User: How can a nanobody grip a patch of strands and loops where charged side chains, backbone groups and hydrophobic residues sit side by side? The target is ChsH2 C-terminal OB-fold domain-containing protein.

Target sequence: MTTETESRPFNAASFYEFLKEGKFMGVRCRENGNVYAEARPIDPVSHSNDMEWHELSGRATLSTFTCISVAPASLEAKGYGRNNPYCTGIVTLEEGPRISARIAGVDASNPQNIRTGMALRLDLSEIDPEEPGLVFRPA

Starting nanobody: QLQLVESGGGLVQAGGSLRLSCTASGSANAMGWFRQGPGKEREFVASIYSYDGSTYYVDSVKGRFTISRDNAKNTLYLQMNSLKSEDTAVYYCAALNYGFSDPDVHWGKGTRVTVSS

Here is the predicted structure of the unmutated complex.
């Protein structure tokens, strides 16, 4: 019986395929447990190629952010712009890696009320196949 | 800069036990032990991941060595039992912290373990 071992190549295309399936997948080195949010076929620390797909929890904390009033076309389609700013930032995953993401569900017009260190969770309902990138929101 | 201070190395007879400690000046996403024997390259021994407590060991030490961590004290332990002469090495504490893309690895200065026949 084929176990449900993931055989997909360790690359960005596979990562986004998993996202479309509702899975937030990083990679882990089986030899030492090192976890990465960016798919890679070789552990940069040990140089081991013994990697596996590893589902990430989606829990994070807000490390840094900025709020922006000039939106690219994809975000203008969602209503962001001069009168409705959005926030982007760096989140620290509970597993350790830091990644860039849009921060939804915060008051981008009053950024002084947004606190670094706040608990966040990945919002898979906001994943847009036309806009590659992750969205986190208050837990 | 994260500082790692190992202790607990020494001379021990084969079949004996030794406990290594490593105190870190701050938090790490993972910590581990590496060793370098005479005339050999540095090799992975064991690691522990802070977020879920998972542990990993090189095959030659499985069942004999136990890694553990006291997160409140930022201290890593390696309990080494049933020691063999091939365990003779300088043991290095290592700590992994993530940057934006690639992780940073920090190394201690090492503690010498000598296992005599």
């Amino acid at each position: 019986m084929t176990t449900e071992t993931e055989s997909r190549p360790f690359n960005a295309a596979s990562f986004y395929e998993f996202l479309k399936e509702g899975k937030f997948m990083g990679v882990r080195c089986r030899e030492n447990g090192n976890v990465y949010a960016e798919a890679r076929p070789i552990d940069p620390v040990s140089h081991s190629n013994d990697m596996e797909w590893h589902e990430l929890s989606g829990r994070a904390t807000l490390s840094t952010f900025t709020c922006i009033s000039v939106a690219p076309a994809s975000l203008e389609a969602k209503g962001y712009g001069r009168n409705n700013p959005y926030c982007t930032g760096i989140v620290t995953l509970e597993e350790g890696p830091r990644i860039s993401a849009r921060i939804a569900g915060v008051d981008a017009s009053n950024p002084q009320n947004i606190r670094t260190g706040m608990a966040l969770r990945l919002d898979l309902s906001e994943i847009d196949p036309e806009e590659p990138g992750l969205v986190f929101r208050p837990a | 800069q994260l500082q790692l201070v190992e202790s607990g190395g020494g001379l021990v007879q084969a079949g004996g036990s030794l406990r290594l400690s490593c105190t870190a000046s701050g938090s790490a996403n993972a910590m581990g032990w590496f060793r370098q024997g005479p005339g050999k390259e540095r090799e992975f021994v064991a690691s522990i991941y802070s977020y879920d407590g998972s542990t990993y060991y090189v095959d030659s030490v499985k069942g004999r060595f136990t890694i553990s961590r006291d997160n409140a004290k930022n201290t890593l332990y390696l309990q080494m039992n049933s020691l063999k002469s091939e365990d003779t090495a300088v043991y290095y504490c290592a700590a992994l912290n993530y940057g934006f893309s690639d992780p940073d690895v920090h190394w201690g200065k090492g503690t010498r373990v000598t296992v005599s026949s």

Expert: It has to cover nonpolar surface while giving buried polar groups a partner. All structures and binding changes here are computed, not measured, and reflect how a prediction model rates each variant's interface. Numbering is sequential along each chain, without an antibody scheme. Each variant builds on the baseline, the best design so far.

User: What do Y49R, L96G and S101Y do together?

Expert: They are expected to reduce affinity sharply. Binder Y49 lies against target G33 and V35 and hydrogen-bonds to E95's backbone, while binder L96 and S101 only graze the target. The variant has no reliable pose, and no substitution can be singled out.

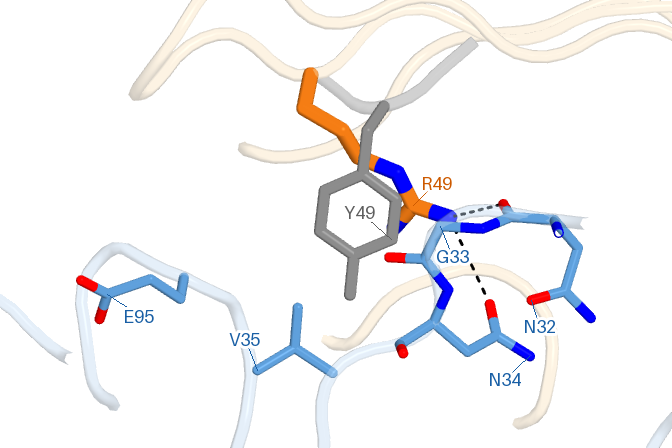
Y49R near target G33, V35 and E95, with the old side chain gray, the new one orange and target residues blue. Here and below, any dashes link polar atoms that lie close in one sampled model; a bond that most other predictions lack is treated as absent in the text.

User: And S47I, Y49L and Y51R?

Expert: These are expected to hurt badly. Binder S47 hydrogen-bonds to target N32's backbone, which isoleucine's side chain cannot do, and both tyrosine rings leave the interface. The new contacts are uncertain.

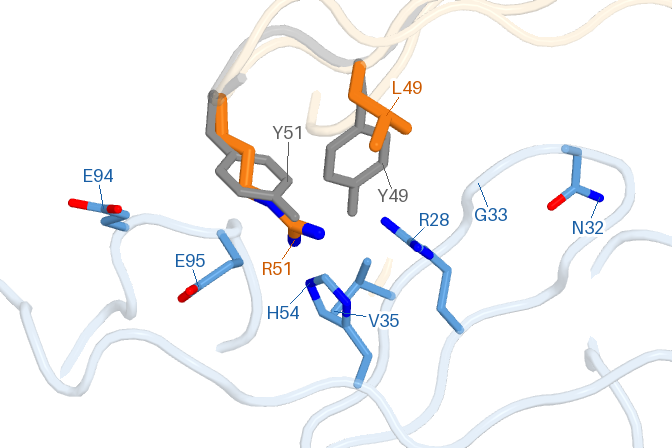
Y51R and Y49L overlaid on the baseline pose, near target G33, V35, E94 and E95.

User: What about S101Y alone?

Expert: A large affinity loss is expected. The serine merely brushes target R40, yet tyrosine leaves no dependable pose. Perhaps a rigid ring does not fit here.

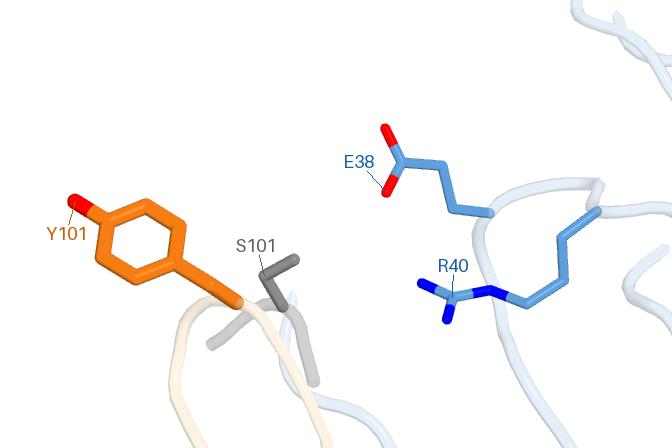
S101Y beside target E38 and R40.

User: And Y51R alone?

Expert: It too is expected to reduce affinity greatly. The tyrosine rests against target E94 and E95, but arginine finds no convincing placement despite their opposite charge. Ring packing may matter more, and nearby target R28 could repel it.

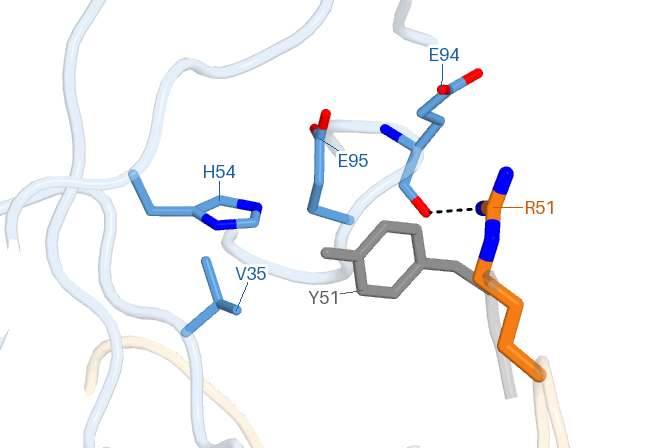
Y51R among target V35, H54, E94 and E95.

User: How do Y49D, Y98N and P103M fare?

Expert: Expect them to hurt severely. Binder Y98 covers target V35, Y36, G96 and P97, while binder P103 meets target Y36 and V45. Small polar replacements for the tyrosines probably sacrifice packing, though the pose is unresolved.

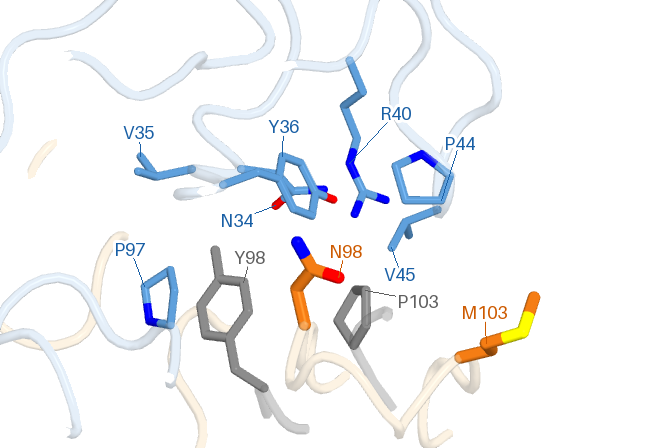
Y98N and P103M overlaid on the baseline pose, near target V35, Y36, V45 and P97.

User: What of Y49N, F100S and V105M?

Expert: Predicted affinity falls steeply. Besides Y49's ring, the binder gives up F100, which contacts target I90 and I99, and V105, which contacts target V45. Lost hydrophobic contact is plausible, but no trustworthy pose confirms it.

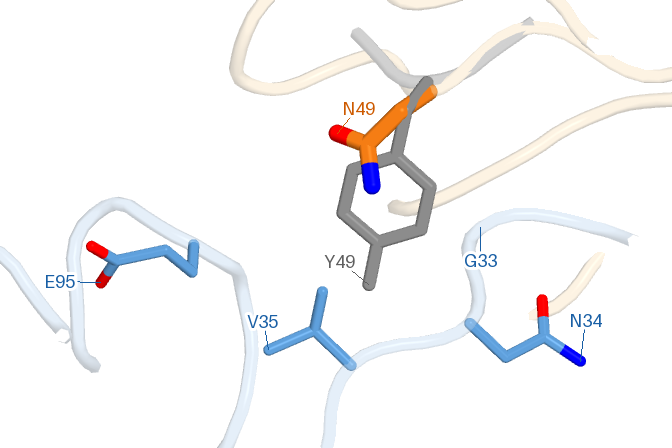
Y49N overlaid on the baseline pose, near target G33, V35 and E95.

User: And Y49F, Y56R and L96V?

Expert: This set is expected to hurt greatly. Phenylalanine lacks Y49's hydrogen-bonding hydroxyl, and arginine replaces a ring lying along target E31, N32 and G33. With placement uncertain, their effects cannot be separated from L96V's.

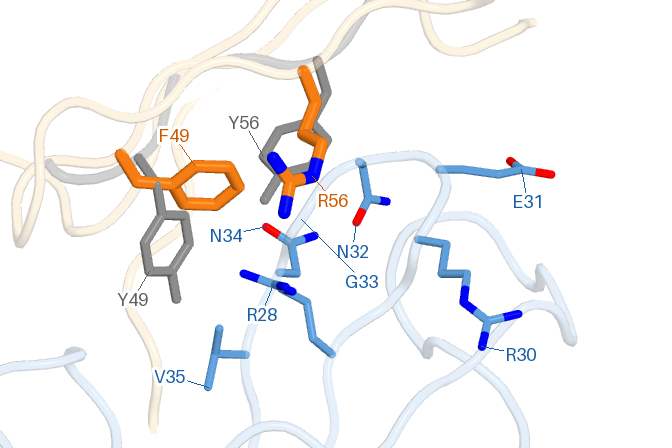
Y56R and Y49F beside target E31, N32 and G33.

User: What happens with S47Y, L96N and P103F?

Expert: Much lower affinity is expected, with no settled pose. Rings replace compact residues facing target N32, Y36 and V45, so crowding may contribute.

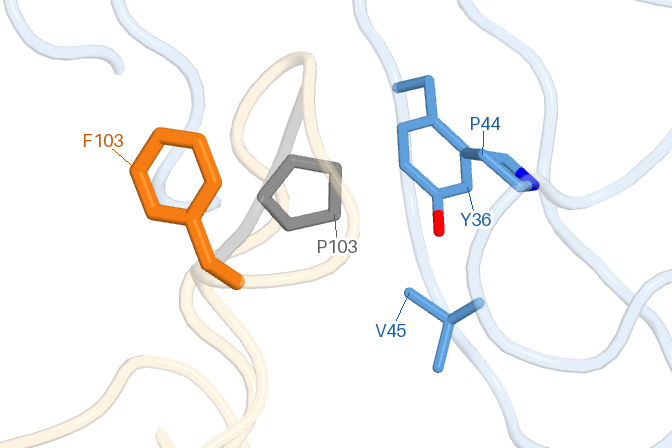
P103F overlaid on the baseline pose, near target Y36, P44 and V45.

User: How about S54G, L96A and N97G?

Expert: They are expected to enhance affinity, and all three enter the baseline. None makes more than glancing contact before or after, but the pose shifts. Target R28 gains hydrogen bonds from binder Y51 and Y56 and a salt bridge from D52. Meanwhile, binder Y98 releases target V35, and binder F100 leaves target I90. Smaller residues may let the loops settle differently.

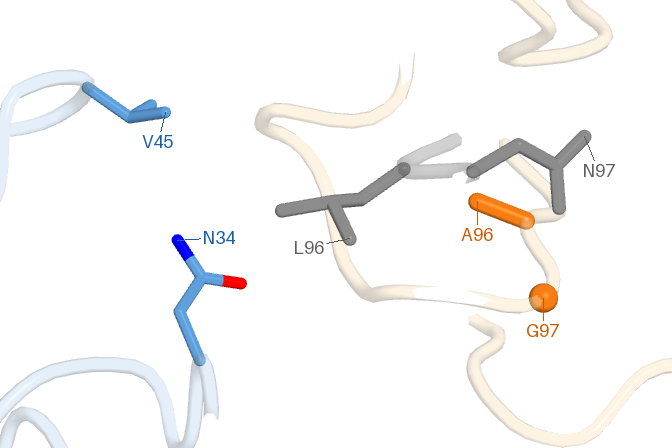
L96A and N97G near target N34 and V45.

User: From there, what do S47H, Y49L and S101F do?

Expert: They are expected to hurt heavily, leaving no credible pose. In this baseline, Y49 hydrogen-bonds to the backbone of target N32, G33 and N34, which leucine's side chain cannot. The serines contacting target N32 and Y36 also become bulky, so the cause may be shared.

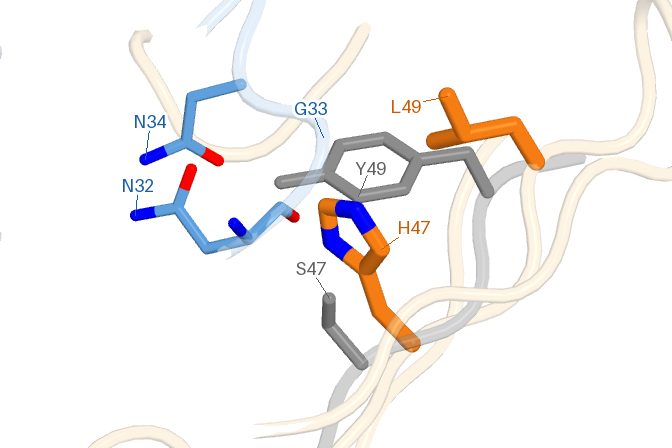
Y49L and S47H beside target N32, G33 and N34.

User: And Y49K by itself?

Expert: Lysine is expected to reduce affinity drastically, and the binder's placement becomes unclear. It can donate hydrogen bonds, but a flexible, charged chain probably cannot reproduce tyrosine's fit against target N32 and G33.

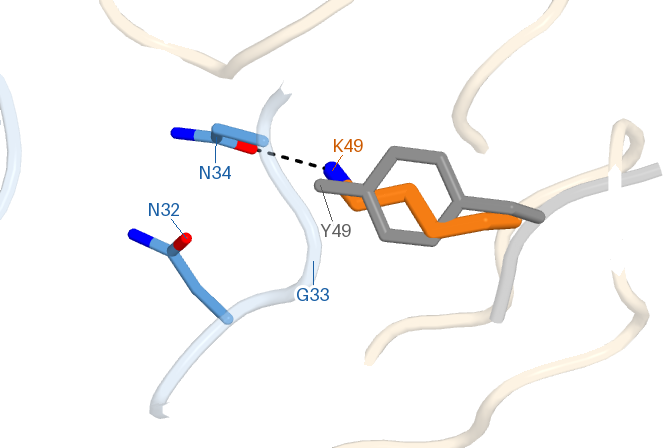
Y49K beside target N32, G33 and N34.

User: What about Y49Q?

Expert: It is expected to hurt, though less severely. Glutamine keeps hydrogen bonds to target N32's backbone and N34's side chain, but loses those to the G33 and N34 backbone. Binder D52 and Y56 also lose their bonds to target R28, and new contacts elsewhere apparently fail to compensate.

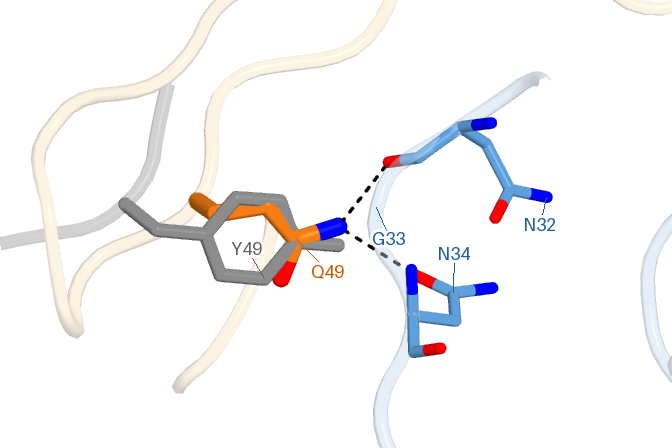
Y49Q beside target N32, G33 and N34.

User: How does D104Y fare?

Expert: A large reduction in affinity is expected. The aspartate has no persistent target contact and tyrosine only skims target N34, which explains little. The effect may be indirect: binder F100 and S101 lose contacts with target N34 and Y36, although binder G99 gains a backbone bond to target G96.

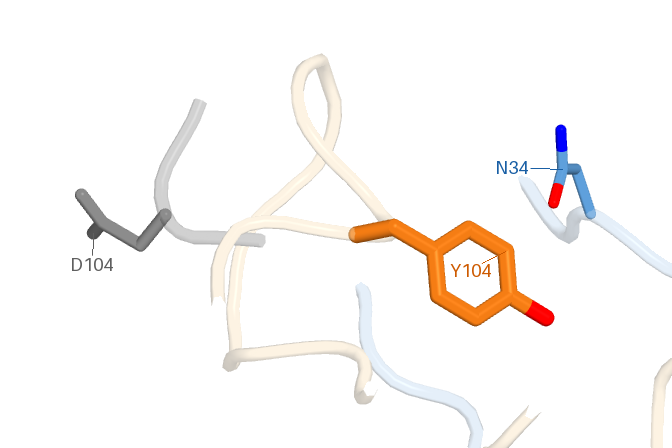
D104Y near target N34, with the old binder overlaid on the new pose.

User: And S101Q?

Expert: This substitution is expected to help, and joins the baseline. Serine touches target Y36; glutamine keeps that contact, reaches target N34 and hydrogen-bonds to V35's backbone. A flexible amide seems to suit this strand better than the ring tried in the starting design.

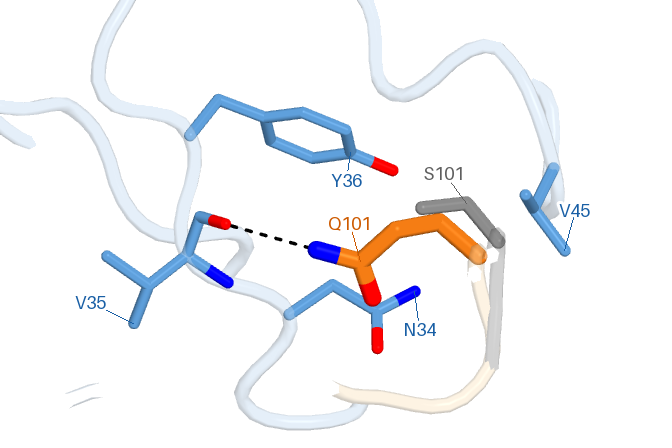
S101Q among target N34, V35, Y36 and V45.

User: What do Y51F, Y56L and Q101Y do?

Expert: Together they are expected to reduce affinity sharply. The binder adopts a different pose, with F51 against target V106 and D107, and L56 against target D123 and R137. Binder Y101 makes no lasting contact. Losing hydrogen bonds to target R28, H54 and V35 at once may undo the original arrangement.

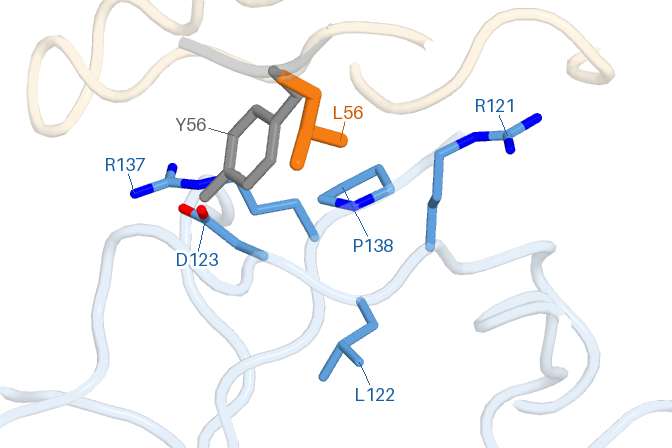
Y56L near target D123 and R137, with the old binder overlaid on the new pose.

User: And A28T, Y51F and G99I?

Expert: Enhanced affinity is expected, so these are kept. Binder F51 gives up hydrogen bonds to target R28 and H54 but nestles against R28, V35, E94 and E95. Where glycine hardly reaches target N34, binder I99 contacts target N34, Y36 and V45. Binder Q101 trades its backbone bond for contact with target V45, and binder T28 has no steady partner. Added packing may outweigh the lost bonds, but no variant isolates the cause.

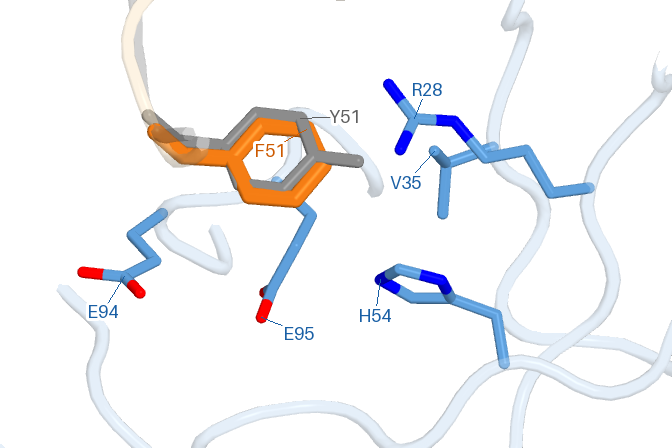
Y51F among target R28, V35, H54, E94 and E95.

User: Which design ranks highest, and what does this target want?

Expert: The design carrying A28T, Y51F, S54G, L96A, N97G, G99I and S101Q ranks highest, with a confidently modelled interface and predicted affinity far above the start.

Its sequence: QLQLVESGGGLVQAGGSLRLSCTASGSTNAMGWFRQGPGKEREFVASIYSFDGGTYYVDSVKGRFTISRDNAKNTLYLQMNSLKSEDTAVYYCAAAGYIFQDPDVHWGKGTRVTVSS

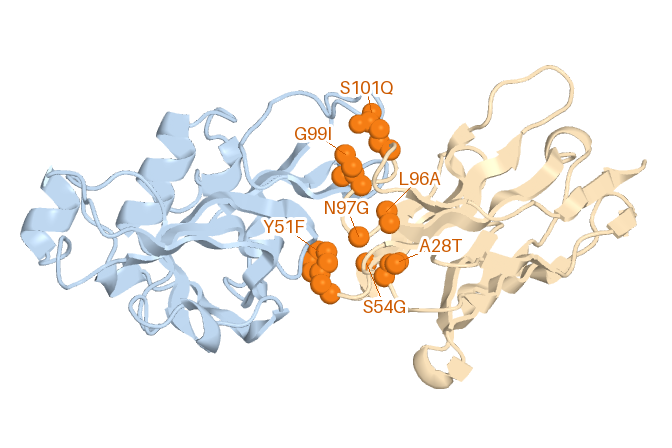
The final complex, with the target pale blue, the binder pale orange and side chains that differ from the start as orange spheres.

The predictions favor tyrosine at binder position 49, combining packing and hydrogen bonds along target N32 to N34, with binder F44 and S47 also meeting N32. They favor an aromatic ring at 51, its hydroxyl apparently optional, beside D52 and Y56, which engage target R28. Around target Y36 and V45, they favor packing from binder Y98 and I99 and a flexible glutamine at 101. Small residues at binder 54, 96 and 97 are expected to help as a group.

They disfavor lysine or glutamine at 49, arginine at 51, and tyrosine at 101 or 104, even where the original residue scarcely meets the target.